# Editing an antibody Fv against an archaeal DUF2283 protein

The target, an archaeal DUF2283 domain-containing protein: MKIEYDSDVDAAYIYLDESPQARAEKTIELNENIIVDFDKNGKLIGIEILSASKVLRDKSTLSTKAISA

The starting Fv: VH: QVQLQQSGAELVRPGTSVKVSCKASGYSFSFHGMEWIKQRPGQGLEWIGVIYPRRGNANYNEKFRVKATLTADKSSSTAYMQLSSLTSDDSAVYFCARGDGYYWGQGTLVTVSA VL: DIVMTQAAPSVPVTPGESVSISCRSSKSLVNMFGQEALFWFLQRPGQSPQVLIYRASKRFSGVPDRFSGSGSGTAFTLRISRVEAEDVGVYYCMQDVDTVDTFGSGTRLEIK

This is the structural model for those sequences.
């Protein structure tokens, strides 16, 4: 499971499927801060987290796993 | 504030191609799909498809699968739609919209004239 | 594709009165999380569409509370109370439950 963080806009992406072949078919907004991505087979491939520093319980996770984007 | 700024109006000849751009600002470009919508004069809205910049794939309304090609450039935060083999039926205003539907570009008029 | 039907092509209204705009879908718009994936947009003359309502009943930020959405499953209503002159335009419903988004044909609000 890979996490990317964009500090300029405070948004994180959690890759549940890291395959280069993974393709988004449908995106569903759960609420204003959480968006989930599905492939064509209905499998969850990623989670988009907006306002990540305010939504995620542990800010050290963002610092430890953040990659300069 | 989120902004979607589209390229300017196009006057083009039948049988040619055109590429419309949509530059995004105020959010992380790769965190949202970018949708394209067609509106002929005095008509309703037609969904063309969506480009997902993070994974680089596009999904299309089958009606437009041959007509339109959707791409994205993450480095410039810009989505593109290319329309090929233009006919008068392609004369319309084309909108980009963020995939959640909350933010729309100003529209780009494409006029196909013999 | 999910067919979105707005039976009324136009609705006349006297300023200050209330109006309702109907939308029906050919299939349920409930997604896998139990949300009604239905939007209402207003397109004022010469402008881009702007979102009013998402998830059938939630007002987008900055939208006045005189706009309200209701309905579930396949039948939806946008209600506009105390109609003002700036409410003139075409109102579209749209579904986002399917992989292909579809719009209703639009309902023009006309002030008499």
């Amino acid at each position: 499971m890979k996490i990317e963080y964009d500090s300029d806009v405070d948004a994180a992406y959690i890759y549940l499927d890291e395959s280069p072949q993974a393709r988004a078919e449908k995106t569903i907004e759960l609420n204003e801060n959480i968006i989930v991505d599905f492939d064509k087979n209905g499998k969850l491939i990623g989670i988009e987290i907006l306002s990540a520093s305010k939504v995620l319980r542990d800010k050290s996770t963002l610092s430890t796993k953040a990659i300069s984007a | 504030q989120v902004q979607l700024q589209q390229s300017g109006a196009e006057l083009v000849r039948p049988g040619t191609s055109v590429k419309v751009s949509c530059k995004a600002s105020g959010y992380s470009f790769s965190f949202h799909g970018m949708e394209w919508i067609k509106q002929r004069p005095g008509q309703g809205l037609e969904w063309i498809g969506v480009i997902y910049p993070r994974r680089g794939n596009a999904n299309y309304n089958e009606k437009f699968r041959v007509k339109a090609t959707l791409t994205a450039d993450k480095s410039s935060s810009t989505a593109y739609m290319q329309l090929s083999s233009l006919t008068s039926d392609d004369s319309a205003v084309y909108f980009c919209a963020r995939g959640d539907g909350y933010y729309w570009g100003q529209g780009t008029l494409v006029t196909v004239s013999a | 594709d999910i067919v979105m039907t707005q039976a009324a092509p136009s609705v006349p209204v006297t300023p200050g009165e209330s109006v309702s705009i109907s939308c029906r879908s050919s299939k349920s718009l409930v997604n896998m999380f139990g949300q009604e994936a239905l939007f209402w947009f207003l397109q004022r003359p010469g402008q881009s569409p702007q979102v009013l309502i998402y998830r059938a009943s939630k007002r987008f930020s900055g939208v006045p509370d005189r706009f309200s959405g209701s309905g579930s499953g396949t039948a939806f209503t946008l209600r506009i109370s105390r109609v003002e002159a700036e409410d003139v335009g075409v109102y579209y419903c749209m579904q986002d439950v399917d992989t292909v988004d579809t719009f209703g044909s639009g309902t023009r609000l006309e002030i008499k």

The site is mostly strand. VH covers the target's Ala11 to Tyr15 and the loop from Ala22 to Ala24, while VL meets Lys26, Ile28, Leu30, Val36 and Phe38. Numbering runs sequentially along each chain, not by an antibody scheme. Binder residues carry VH or VL, and unlabelled ones are the target's.

However plausible they look, all structures and binding effects here are computed, not measured. Each round edits the best design so far, the parent.

## Round 1: VH R55Y and VL D98Y

The Fv bearing VH R55Y and VL D98Y is predicted to bind better than the starting design, and becomes the parent. In CDR-H2, VH Tyr55 keeps the arginine's hydrogen bond to Tyr13 and gives up those to the Asp17 and Ile45 backbone. Its ring lies against Tyr13, Ala22, Ala24 and Ile45, a plausible home for an aromatic. VL 98, in CDR-L3, keeps its main-chain bond to Lys26. Either edit could be responsible.

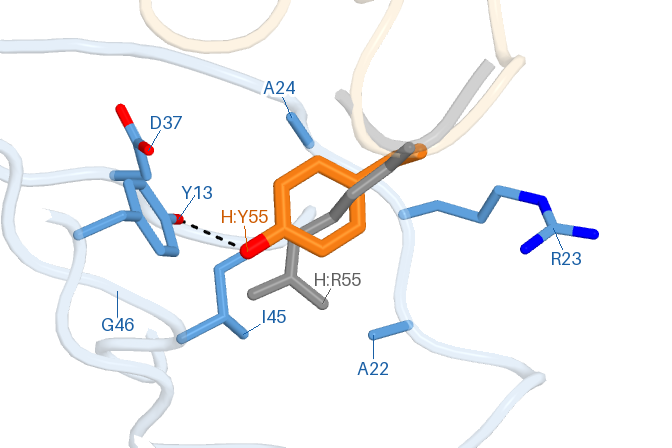
VH R55Y near Tyr13, Ala22, Ala24 and Ile45, with the old side chain gray, the new one orange and target residues blue. Throughout, dashed lines are the polar contacts of just the one model drawn; the text goes by what most predictions agree on, which may be fewer bonds.

## Round 2: VH Y55N and VL D96Q

For predicted binding, VH Y55N with VL D96Q is very harmful, and the parent stands. The variant cannot be placed reliably, so its contacts are unknown. The pair removes both the ring beside Tyr13 and the charge that CDR-L3 pairs with Lys26, and either loss could matter.

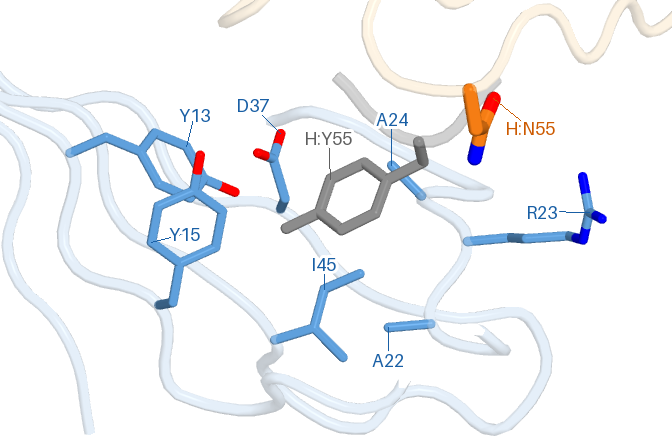
VH Y55N with Tyr13, Ala22, Ala24 and Ile45.

## Round 3: VH Y55W

With VH Y55W in the sequence, expected affinity is about unchanged, so the tyrosine stays. Tryptophan preserves the hydrogen bond to Tyr13 and the surrounding packing, and also reaches Tyr15. There seems to be room for a larger ring, but no reward.

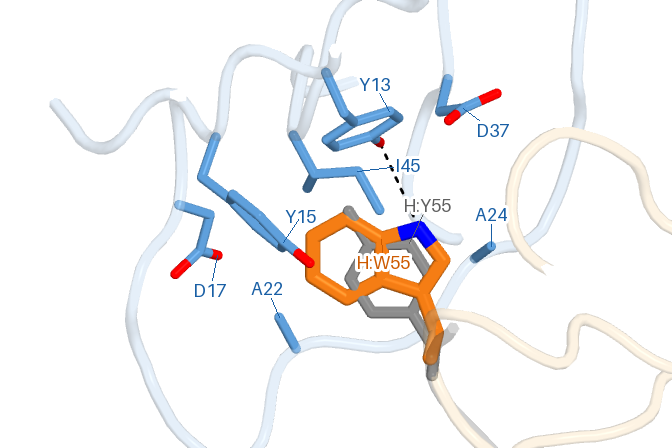
VH Y55W among Tyr13, Tyr15, Ala22 and Ile45.

## Round 4: VH Y52H and VL Q35L

Together, VH Y52H and VL Q35L hurt modelled binding, and neither is kept. VH His52 still touches Ala24, though neighbouring VH Asn59 loses its bonds to the target backbone. In CDR-L1, VL Leu35 rests against Leu30 but cannot replace the glutamine's hydrogen bonds to the Glu29 and Leu30 main chain. Both disturbances could contribute.

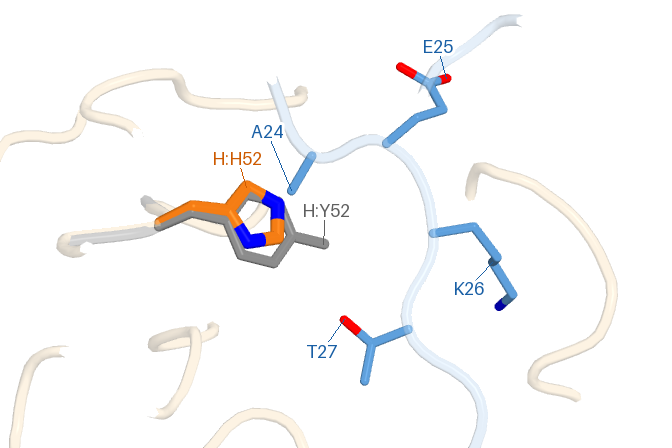
VH Y52H beside Ala24, Glu25 and Thr27.

## Round 5: VH F31M and VL R55L

With VH F31M and VL R55L, the predicted grip is about as tight as before, and the parent is retained. In CDR-H1, methionine keeps Ala11 and trades Ala12 and Tyr13 for Glu48. In CDR-L2, leucine loses the arginine's bond to the Leu30 backbone. VH Ser28 also lets go of Asp6. These contacts appear dispensable, unless the edits offset each other.

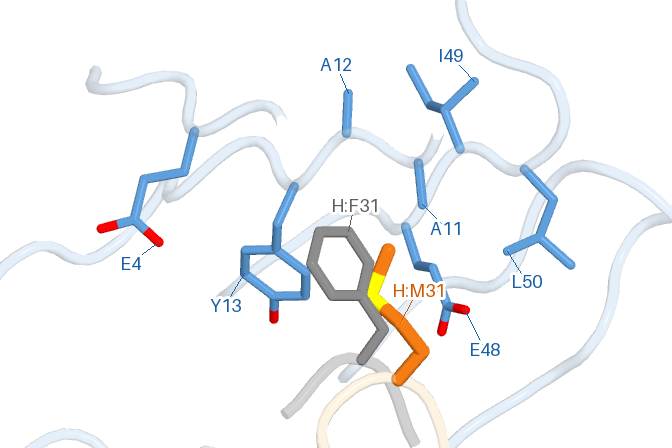
VH F31M near Ala11, Tyr13 and Glu48.

## Round 6: VH Y102V and VL Y98F

The Fv carrying VH Y102V and VL Y98F should bind about as well as the parent, by prediction, and is not adopted. Valine removes a CDR-H3 hydrogen bond to Glu29 at no evident cost. VL 98 holds Lys26 through its main chain, which probably makes the hydroxyl unnecessary.

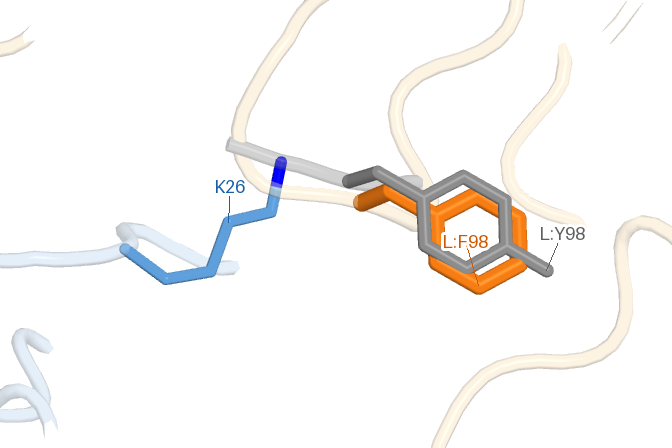
VL Y98F next to Lys26.

## Round 7: VH D100Y

VH D100Y is beneficial for computed binding and joins the parent. The CDR-H3 aspartate had no lasting contact, whereas tyrosine lies along Ile28 and Glu29 and hydrogen-bonds to the Thr27 and Glu29 backbone. VH Phe31 also picks up Glu48. The gain probably comes from covering unused strand surface, perhaps helped by removing a negative charge near Glu29.

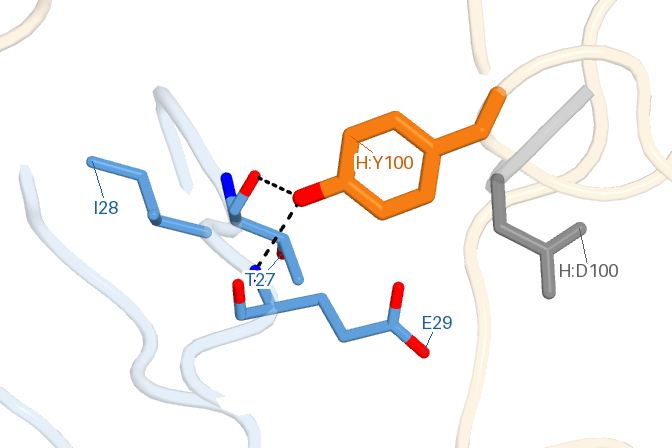
VH D100Y with Thr27, Ile28 and Glu29, the old binder superposed on the new pose.

## Round 8: VL T99A

Once VL T99A is in, predicted affinity is essentially the same, and the parent is unchanged. This CDR-L3 residue still touches Glu25 but no longer hydrogen-bonds to it, so that bond seems to be worth little.

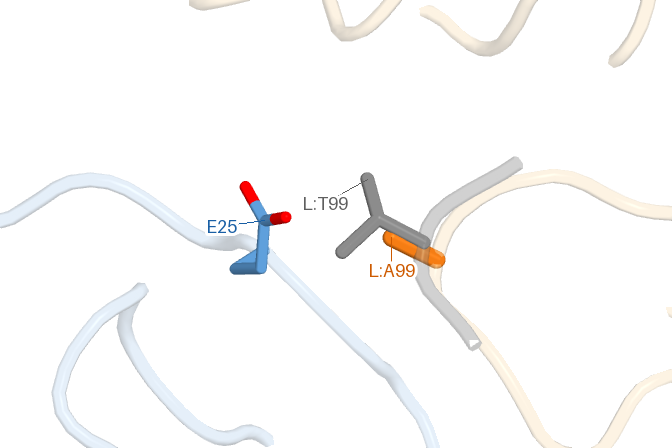
VL T99A beside Glu25.

## Round 9: VH Y52R and VH Y55F

The double change VH Y52R and VH Y55F badly hurts predicted binding and is dropped. VH Arg52 bonds to Thr27 and to the Ala24 and Glu25 backbone, while VH Asn59 loses those same backbone partners. VH Phe55, lacking a hydroxyl, no longer engages Tyr13. The new bonds may merely displace existing ones, but the two edits cannot be separated.

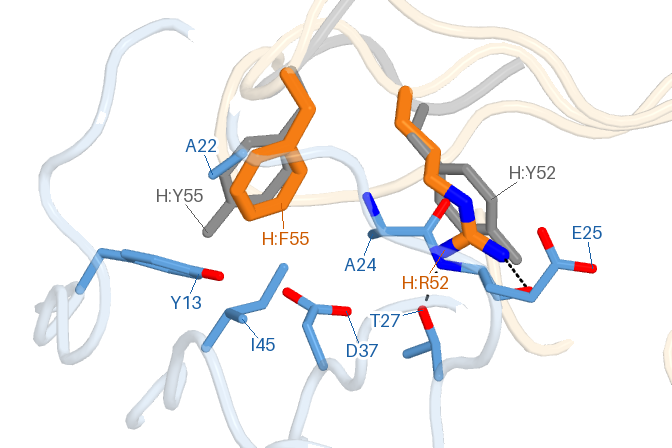
VH Y55F and VH Y52R with Tyr13, Ala24, Glu25 and Thr27.

## Round 10: VH S28H and VH Y52M

With VH S28H and VH Y52M, the modelled grip is looser, so the parent stays. In CDR-H1, histidine leans on Asp6, which serine only grazed. VH Met52 keeps Ala24 but loses the tyrosine's contact with Thr27, and VH Tyr100 slips off Ile28. The ring at VH 52 may support this patch, though the histidine could share the blame.

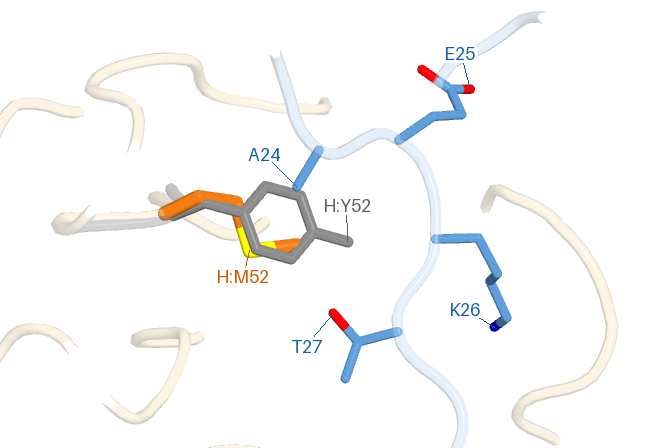
VH Y52M near Ala24 and Thr27.

## Round 11: VL D96Y and VL T99K

The Fv bearing VL D96Y and VL T99K is expected to bind far worse than the parent and is discarded. VL Tyr96 keeps the main-chain bond to Lys26 but forfeits the salt bridge. VL Lys99 forms a new one with Glu25, evidently not enough, and VH Tyr100 loses part of its hold on Ile28 and Glu29. The two salt bridges do not appear interchangeable.

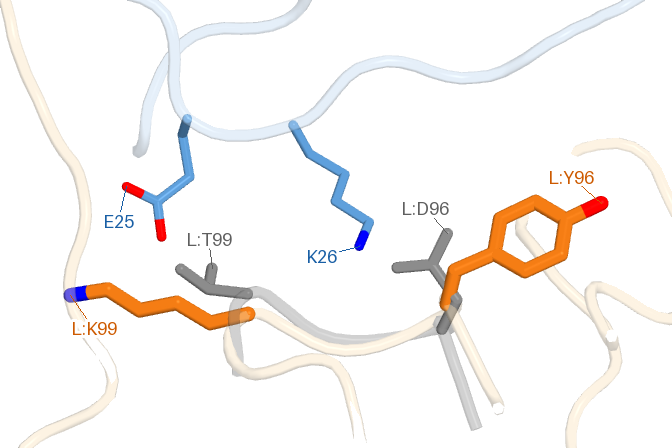
VL T99K and VL D96Y with Glu25 and Lys26.

## Round 12: VH Y55V and VL F33S

VH Y55V with VL F33S is severely harmful to predicted binding, and neither goes forward. No trustworthy complex emerges. In the parent, VL Phe33 of CDR-L1 sits among Ile28, Leu30, Val36 and Phe38, a hydrophobic patch that serine could hardly fill. Valine likewise removes the ring beside Tyr13, so either edit might suffice.

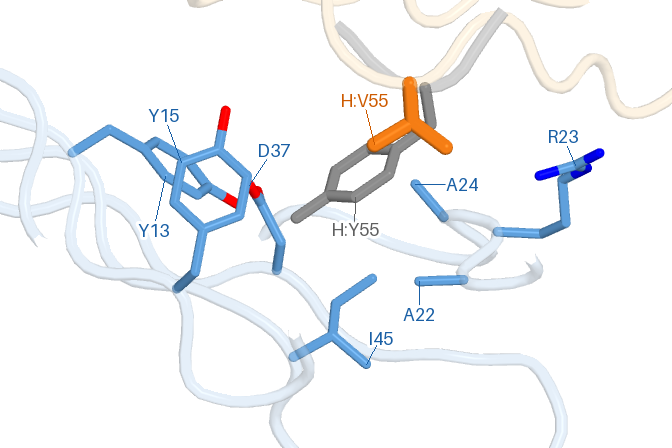
VH Y55V near Tyr13, Ala24 and Ile45, the variant superposed on the earlier design's pose.

## Round 13: VH F29L and VL T99A

Once VH F29L and VL T99A are in, predicted affinity is higher, and both enter the parent. VL T99A was neutral alone on this same parent, which points to VH F29L or the combination. Yet neither residue at VH 29 makes lasting contact with the target. Adjacent VH Ser28 now meets Val9, hinting that CDR-H1 settles differently, but the contacts do not really explain the gain.

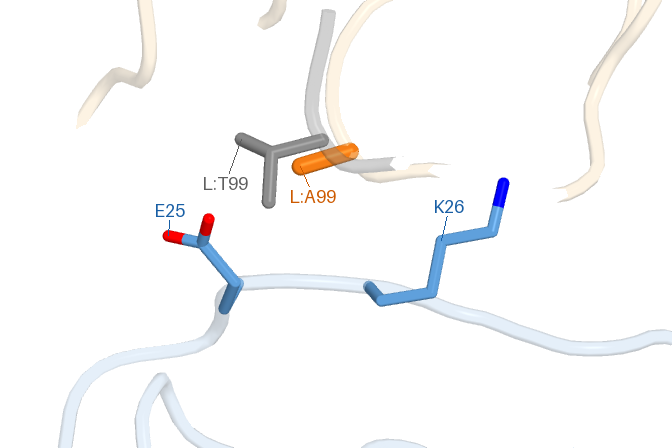
VL T99A with Glu25 and Lys26.

## Round 14: VH Y100N and VL D96H

Combining VH Y100N and VL D96H hurts computed binding, and the parent holds. VH Asn100 bonds to Glu29 but abandons Thr27 and Ile28. VL His96 bonds to Lys26 and the Thr27 backbone, without a salt bridge. Polar contacts seem a poor exchange for the ring, the charge, or both.

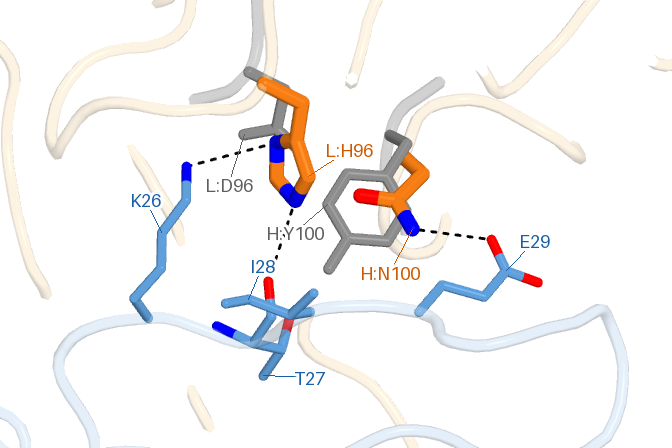
VH Y100N and VL D96H along Lys26 to Glu29.

## Round 15: VH F31Y and VH N57L

With VH F31Y and VH N57L, the predicted grip is far looser, and both are rejected. The variant's placement is too uncertain to read. Leucine cannot make the CDR-H2 asparagine's side-chain hydrogen bonds, so the link to the Ala24 backbone is probably lost. Alternatively, the added hydroxyl at VH 31 may fit poorly near Ala11, where methionine seemed tolerated.

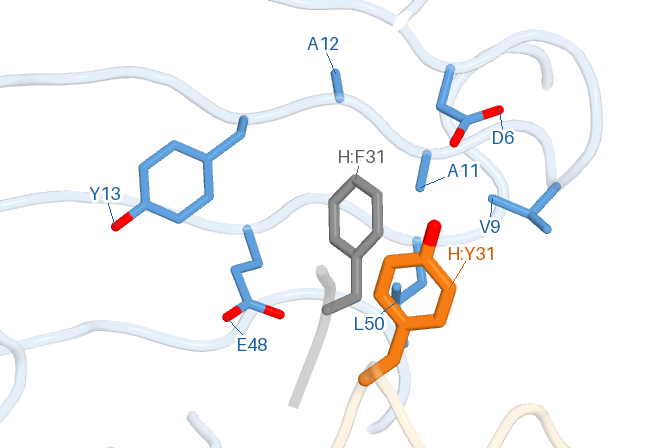
VH F31Y near Ala11, Ala12, Tyr13 and Glu48.

## Round 16: VH Y100F and VL Y98L

The Fv bearing VH Y100F and VL Y98L is predicted to bind better than the parent, and both edits are kept. VH Phe100 gives up the tyrosine's hydrogen bonds and nestles against Thr27, Ile28, Glu29 and Ile35, suggesting that the ring matters more than the hydroxyl. VL Leu98 retains the main-chain bond to Lys26, and its share of the gain is unknown.

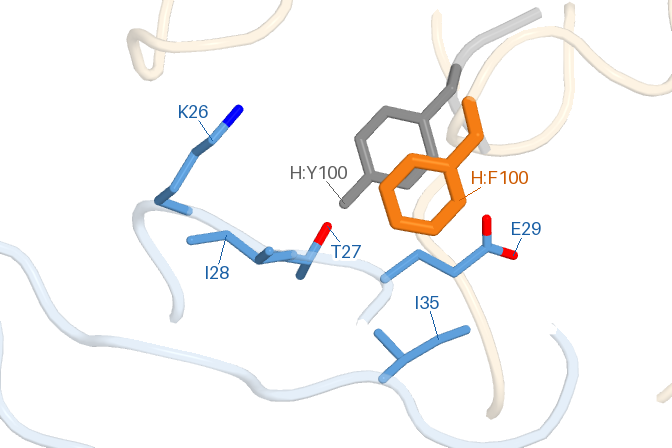
VH Y100F with Thr27, Ile28, Glu29 and Ile35.

## The final design and the target's preferences

The best design overall comes from round 16. It carries VH F29L, R55Y and D100F with VL D98L and T99A, and is predicted to bind far better than the start, with a confidently modelled interface.

Its sequences: VH: QVQLQQSGAELVRPGTSVKVSCKASGYSLSFHGMEWIKQRPGQGLEWIGVIYPRYGNANYNEKFRVKATLTADKSSSTAYMQLSSLTSDDSAVYFCARGFGYYWGQGTLVTVSA VL: DIVMTQAAPSVPVTPGESVSISCRSSKSLVNMFGQEALFWFLQRPGQSPQVLIYRASKRFSGVPDRFSGSGSGTAFTLRISRVEAEDVGVYYCMQDVLAVDTFGSGTRLEIK

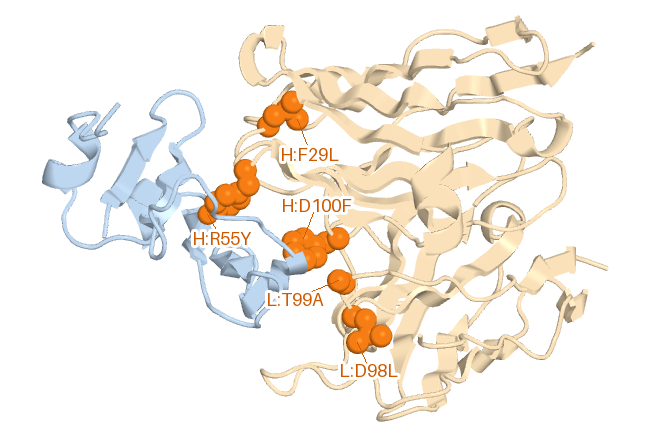
The final complex, target pale blue and binder pale orange, with side chains that differ from the start as orange spheres.

The predictions favor an aromatic ring at VH 100 along Thr27 to Glu29, the clearest single gain, and a ring that can hydrogen-bond to Tyr13 at VH 55, either tyrosine or tryptophan. Leucine appears preferable at VH 29, probably indirectly.

They also favor keeping VH Tyr52 over Ala24 and Thr27, VL Asp96 opposite Lys26, VL Phe33 in the hydrophobic patch, and the backbone-binding amides of VH Asn57 and VL Gln35. These were only changed in pairs, so their individual importance is inferred. VL 98, which binds through its main chain, looks permissive, as do VH 102 and VL 55, and alanine suffices at VL 99.

The changes to avoid, on these predictions, are shrinking the rings at VH 52, VH 55, VH 100 and VL 33, removing the charge facing Lys26, and counting on new polar contacts to repay such losses.